# Tuning a minibinder against a Paracoccus methyltransferase

A lone tyrosine sits among the prolines and leucines of a largely nonpolar site on the target, a methyltransferase from Paracoccus. The structures and changes in binding described here were all computed, and none was measured.

Target sequence: MSDLSLFLGQFLRRPSEIRAIVPTGRAAANEMARPVTRQMEAVAEIGAGTGTITRAILASGLSPERLELYELNAAFCDRLRQRFPRTVVHNLPAQEMVNVGYRELDAVISGVPTLLMPDALQAAIVGAALSRMKRGAPFVQITYGPRPPLSEVVRARFNLTHVKSPRIWANLPPARVYVFRQGA

Starting binder, a 70-residue minibinder: DDEFFEIMVEMIQAIEFLAEMGVSEEEVYEAVKPKFKDFYDEFFPGPDNEDQIEKFLKEIVKEVVKEVRQ

Folding the sequences together gives this model.
């Protein structure tokens, strides 16, 4: 179908421009950080990127020594260490949090783009996080997609329930924040 | 329309994340293909377009991985 070919082709010409229109805005970062309080003893952020959400987490009054950051990109890790020198920065995949952190987590804040990932990878990330989390603690996930960012299979496997924020129009496309919790 | 654009944004982000994990271009493609195909079929039901979908996805994976690894 020639119209379909033209539609799909626009994405092939400018993938960097599509990537550039989706930086986490301040409003989305604040929504992601909403569950965090200064009384929490340990929090992890996965997919920390350049630290927009990190800044919002610390604005809660949480001591930086209580925040673990996970980021795959080494240059982003260097920037995170420079901007937030008292935090713990791991240049590791999110699922490796079981191998390097020992504190029981009050929340996990996720900037990892899970929607299009295979169920096995979603499960590896969520399973690692849940193994480190206090019972009932929130796993907070950002998405720009139209569906829950953890698949029905993964949600069923870990007995997850969720609430969803209104659309956050600071970006194009607008962000949504899901708060997942393990149910009874 | 708008929802498919949202899927495309999420797909590009997933490809970028997977590329940074250090897996091969082929592994990135195989990882995102099943869910992308499911969404594509949901938004564009009709005759089998598998060759077109496959070509498109291979090309976008190639371009994003190239940009990430520069």
């Amino acid at each position: 179908m020639s119209d379909l070919s033209l539609f799909l082709g626009q994405f092939l010409r400018r993938p960097s421009e599509i990537r550039a229109i989706v930086p986490t805005g301040r409003a989305a970062a604040n929504e992601m950080a909403r569950p965090v309080t200064r009384q929490m003893e340990a929090v992890a952020e996965i997919g920390a990127g350049t630290g927009t959400i990190t800044r919002a987490i610390l604005a809660s009054g949480l001591s930086p020594e209580r925040l673990e950051l996970y980021e795959l990109n080494a240059a982003f890790c260097d920037r995170l260490r420079q901007r937030f020198p008292r935090t713990v920065v791991h240049n590791l995949p999110a699922q490796e949090m079981v191998n390097v952190g020992y504190r029981e987590l009050d929340a996990v804040i996720s900037g990892v783009p899970t929607l299009l990932m295979p169920d096995a990878l979603q499960a590896a990330i969520v399973g690692a996080a849940l193994s480190r989390m206090k019972r009932g603690a929130p796993f907070v996930q950002i998405t720009y997609g139209p569906r829950p960012p953890l698949s029905e299979v993964v949600r069923a496997r870990f007995n997850l329930t969720h609430v969803k924020s209104p659309r956050i129009w600071a970006n194009l496309p607008p962000a949504r924040v899901y708060v997942f919790r393990q149910g009874a | 329309d708008d929802e498919f654009f949202e899927i495309m944004v999420e797909m590009i982000q997933a490809i970028e994340f997977l590329a940074e994990m250090g897996v091969s271009e082929e592994e990135v493609y195989e990882a995102v293909k099943p869910k992308f195909k499911d969404f594509y079929d949901e938004f564009f039901p009709g005759p089998d377009n598998e060759d077109q979908i496959e070509k498109f996805l291979k090309e976008i994976v190639k371009e994003v991985v190239k940009e990430v690894r520069q």

The binder's first helix ran past that tyrosine, target Y144. Its second helix met the target loop around L116, and its third lay against the target's N-terminal helices. Each candidate was made from the baseline, the best design so far, and compared with it.

## F17->Y

Binder F17, in helix 1, rested against target L72, V112, P113 and M117. Predicted binding was stronger with tyrosine, and this candidate became the baseline. The ring kept the same neighbors, so the contacts did not explain the gain. The added hydroxyl may have suited a partly exposed edge of the patch.

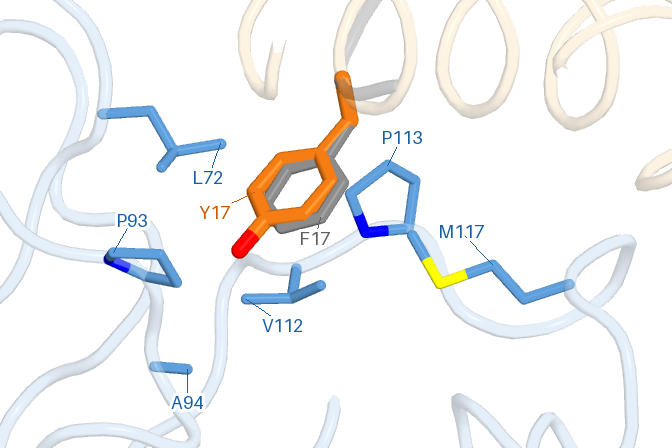
F17->Y beside target L72, V112, P113 and M117, with the old side chain gray, the new one orange and target residues blue. The close-ups each come from a single predicted structure, whose polar contacts are dashed; the text counts only contacts that most of the models share.

## E3->L + F56->M

Binder E3, in helix 1, touched target P146 and formed a salt bridge with R147, while binder F56, in helix 3, covered target L8, F11 and L12. The pair weakened predicted binding. Leucine kept P146 but could not pair with the arginine, and methionine reached only L8. The lost charge pair may have mattered, though neither substitution was tested alone.

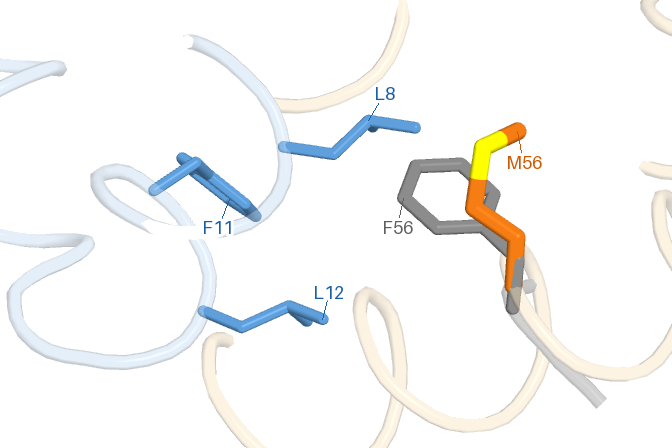
F56->M with target L8, F11 and L12.

## K35->V + N49->Y

In helix 2, binder K35 lay along target L116, M117 and P118 and paired with D119. Binder N49, in helix 3, only grazed target M1. Predicted binding fell sharply. Valine retained just L116, while tyrosine picked up target L4. Losing lysine's reach and charge was a plausible cause, but the tyrosine could also have contributed.

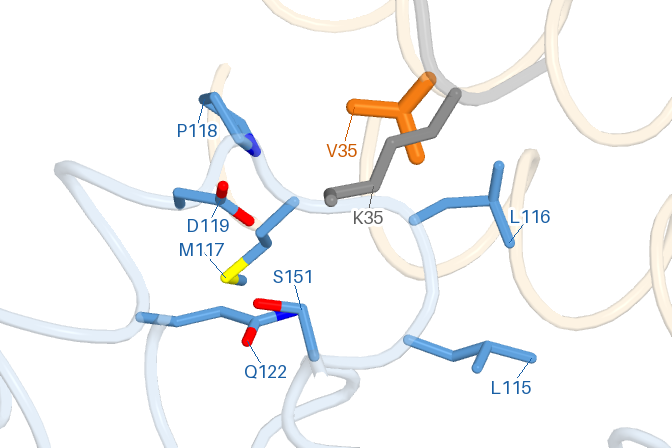
K35->V near target L116, M117, P118 and D119.

## E16->R

Binder E16, in helix 1, formed a salt bridge with target R19. Reversing the charge left predicted binding about the same, and the baseline stood. Arginine hydrogen-bonded to the backbone of R19 and touched target I21, perhaps making up for the lost pairing.

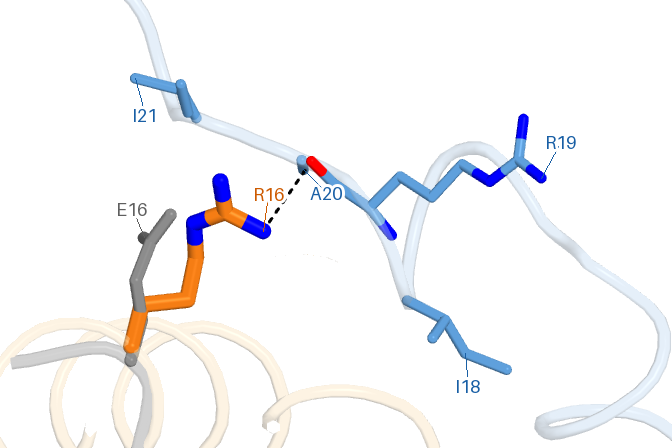
E16->R with target I18, R19, A20 and I21.

## F39->Q

The ring of binder F39, in helix 2, nestled against target L115, L116 and R147. With glutamine, predicted binding was much weaker. The new side chain kept L116 and hydrogen-bonded to R147, but lost L115. A polar amide was probably a poor replacement for a broad nonpolar face beside leucines.

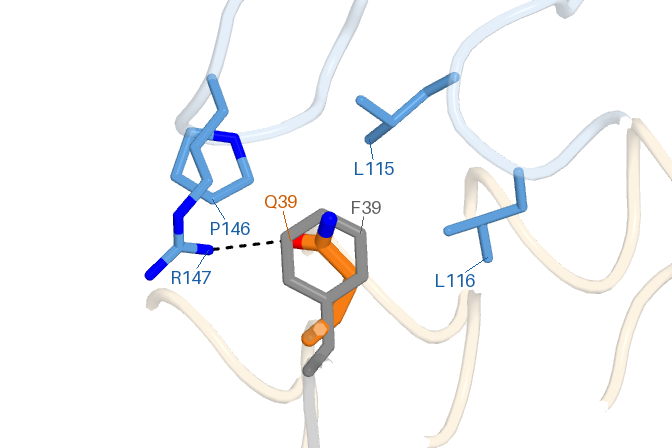
F39->Q among target L115, L116, P146 and R147.

## E67->Y

Near the end of helix 3, binder E67 touched target P15 and S16, hydrogen-bonded to the S16 backbone and paired with R19. Tyrosine made no clear difference to predicted binding and was not kept. It lay against S16 and R19, suggesting that ring packing could stand in for polar contacts here.

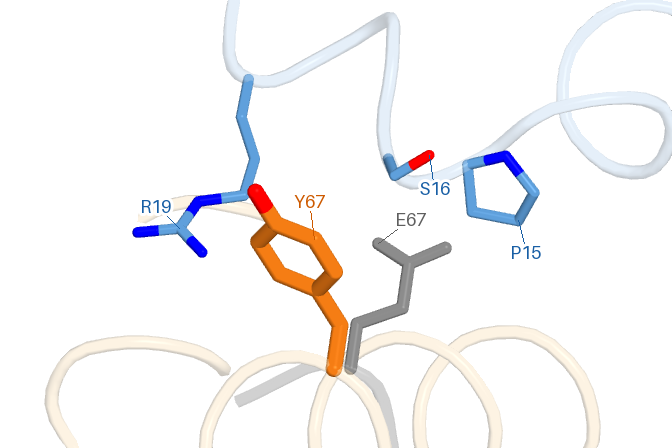
E67->Y beside target P15, S16 and R19.

## Y17->L

Binder Y17 occupied the patch formed by target L72, V112, P113 and M117. Leucine made predicted binding far weaker. The model could not place this candidate with confidence, so no new contacts could be read. Nonpolar character alone seemed insufficient, perhaps because leucine is shorter and lacks a flat ring.

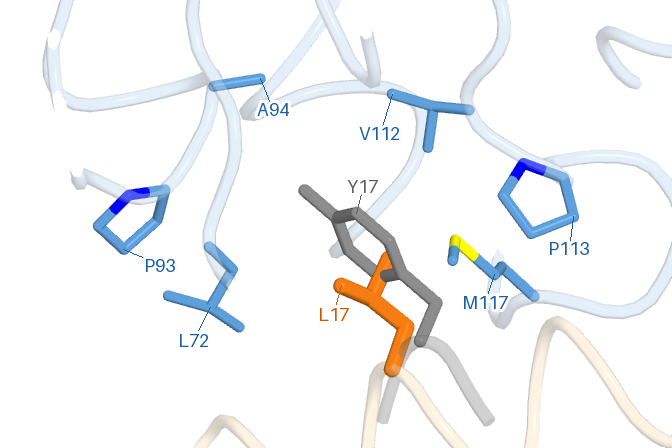
Y17->L at the site of target L72, V112, P113 and M117.

## Y17->E + F56->W

This candidate replaced binder Y17, on that same patch, and binder F56, over target L8, F11 and L12. A large drop in predicted binding followed. Glutamate lost L72 and brought a charge to nonpolar surroundings, a likely penalty. Tryptophan kept the old ring's neighbors and added a hydrogen bond to the L8 backbone, but its own effect could not be separated.

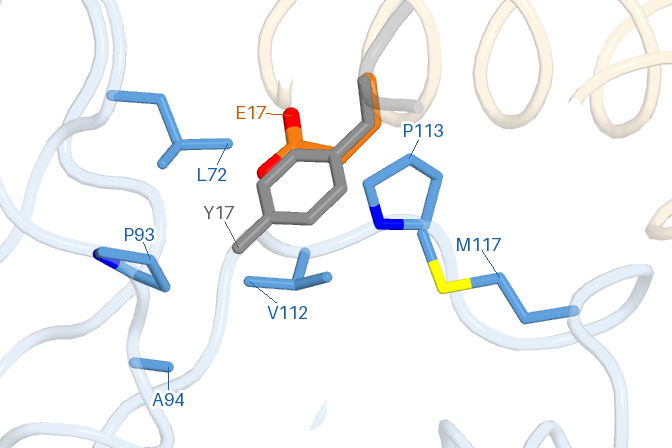
Y17->E with target L72, V112, P113 and M117.

## Q13->L + E59->K

Binder Q13, in helix 1, touched target P113, and binder E59, in helix 3, touched target L12. Together the substitutions strengthened predicted binding, and both joined Y17 in the new baseline. Leucine met target Y144 as well as P113, while lysine stayed against L12. A nonpolar side chain between those rings made chemical sense, although the charge reversal may have helped too.

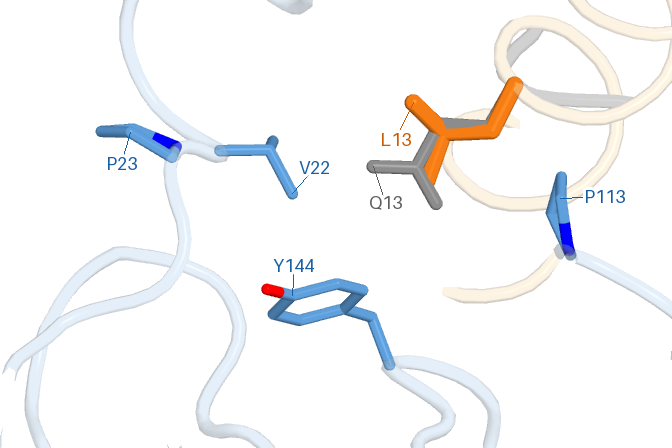
Q13->L near target V22, P23, P113 and Y144.

## E63->L

Binder E63, in helix 3, had no consistent contact with the target. Predicted binding was essentially unchanged with leucine, so the baseline stayed. The new side chain reached target L12 and P15, a reminder that extra contact need not bring a predicted gain.

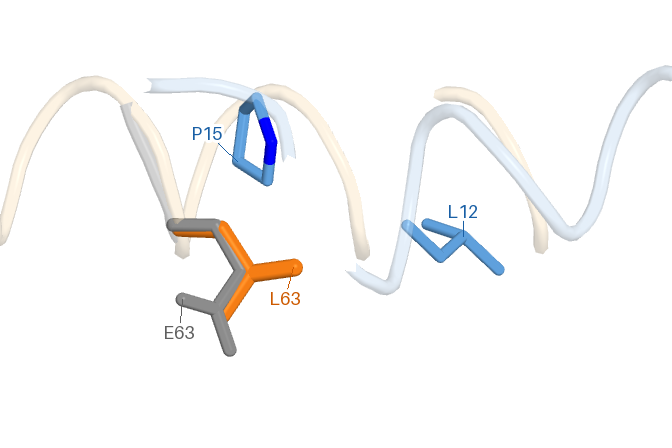
E63->L beside target L12 and P15.

## E6->P + E10->H

In helix 1, binder E6 touched target G145 and P173 and paired with R167. Binder E10 lay against target L115, T143 and Y144, hydrogen-bonding to T143 and the Y144 backbone. The candidate's predicted binding was far weaker. Histidine preserved those contacts, whereas proline touched Y144 and P173 and gave up the salt bridge. Binder E3 also switched from target R147 to R167. Proline may have distorted the helix, but losing either negative charge could also have hurt.

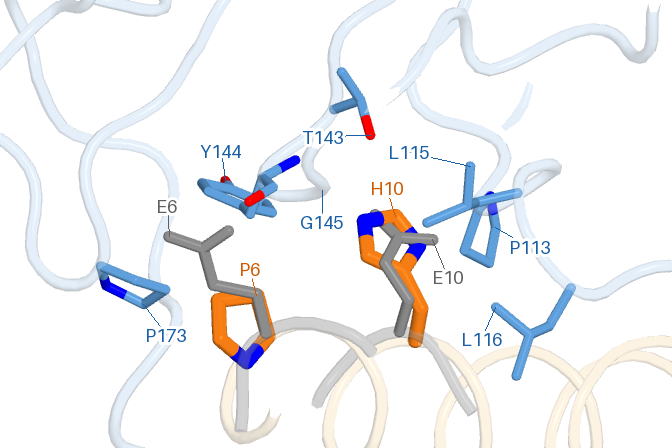
E6->P + E10->H near target L115, T143, Y144, G145 and P173.

## Q52->N

Binder Q52, in helix 3, merely brushed target M1, L4 and S5. Shortening it left predicted binding much as before, and the substitution was dropped. Asparagine made no lasting contact, suggesting that this position contributed little.

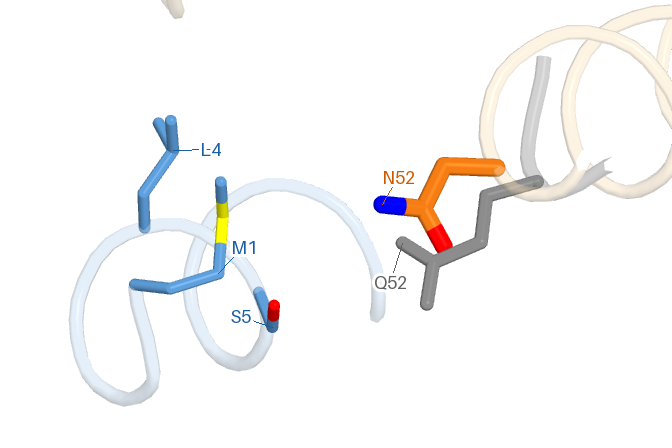
Q52->N near target M1, L4 and S5.

## V9->T

Binder V9, in helix 1, sat against target V22 and P173. Predicted binding weakened with threonine. Both neighbors remained, so the likely cause was chemistry rather than shape: a hydroxyl had replaced a methyl group beside nonpolar side chains.

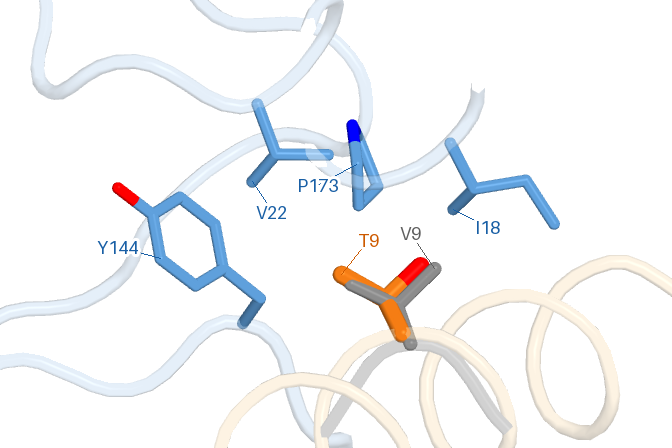
V9->T with target I18, V22, Y144 and P173.

## Y17->E

Binder Y17, still against target L72, V112, P113 and M117, was now changed to glutamate alone. The result was weaker predicted binding. Glutamate reached the same residues, but probably paid for shedding water without a charged partner. The earlier pairing with F56->W had fallen further, though from a different baseline.

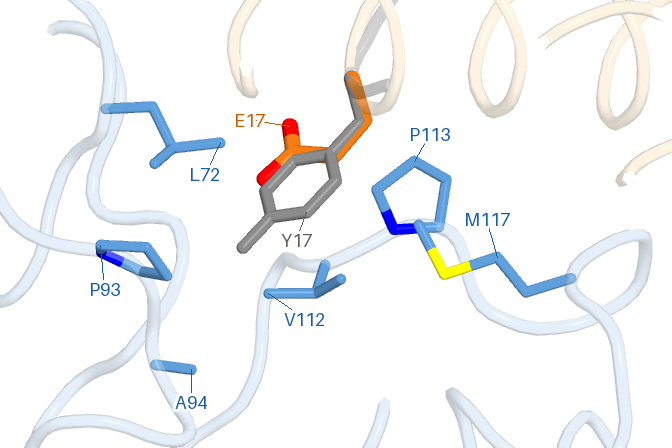
Y17->E against target L72, V112, P113 and M117.

## F56->V

In this baseline, binder F56 touched target L8 and L12. Predicted binding held roughly level with valine, which was not carried forward. It touched only L8, implying that a large ring was dispensable here. That cast some suspicion on E3->L in the earlier pair, without settling the matter.

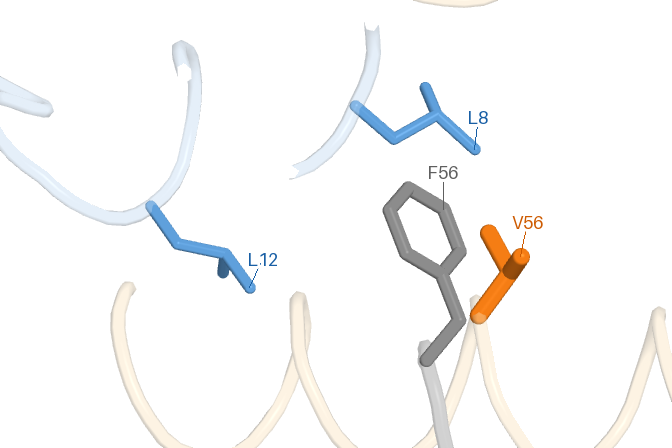
F56->V beside target L8 and L12.

## What the predictions favor

The best design carried Q13->L + F17->Y + E59->K. Its predicted binding was far stronger than the starting design's, and its interface was modelled with confidence.

Final binder: DDEFFEIMVEMILAIEYLAEMGVSEEEVYEAVKPKFKDFYDEFFPGPDNEDQIEKFLKKIVKEVVKEVRQ

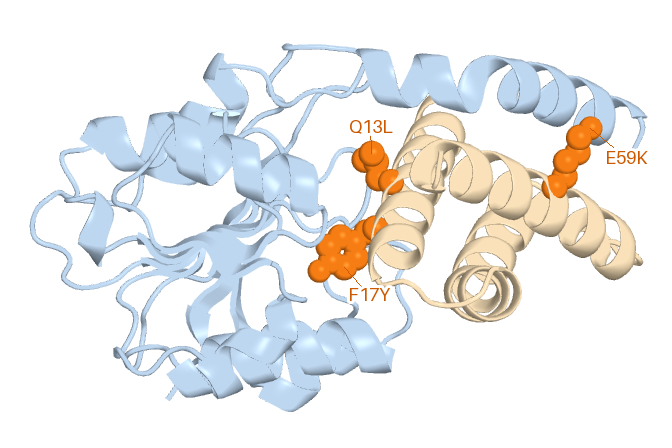
The final complex, with the target pale blue, the binder pale orange and the side chains of Q13->L + F17->Y + E59->K as orange spheres.

The predictions favored nonpolar packing from binder helices 1 and 2. The clearest preferences were an aromatic ring at binder position 17, best as tyrosine, against target L72, V112, P113 and M117; phenylalanine at 39 against target L115 and L116; and valine at 9 against target V22 and P173. Binder L13, beside target P113 and Y144, was favored in combination with K59.

Paired substitutions gave less certain support for keeping binder K35 opposite target D119, binder E3 and E6 near target R147 and R167, and binder E10 at target T143 and Y144. Binder positions 16, 52, 56, 63 and 67 each tolerated a replacement without predicted gain. The changes to avoid were leucine or glutamate at 17, polar side chains at 9 and 39, and probably proline within the first helix.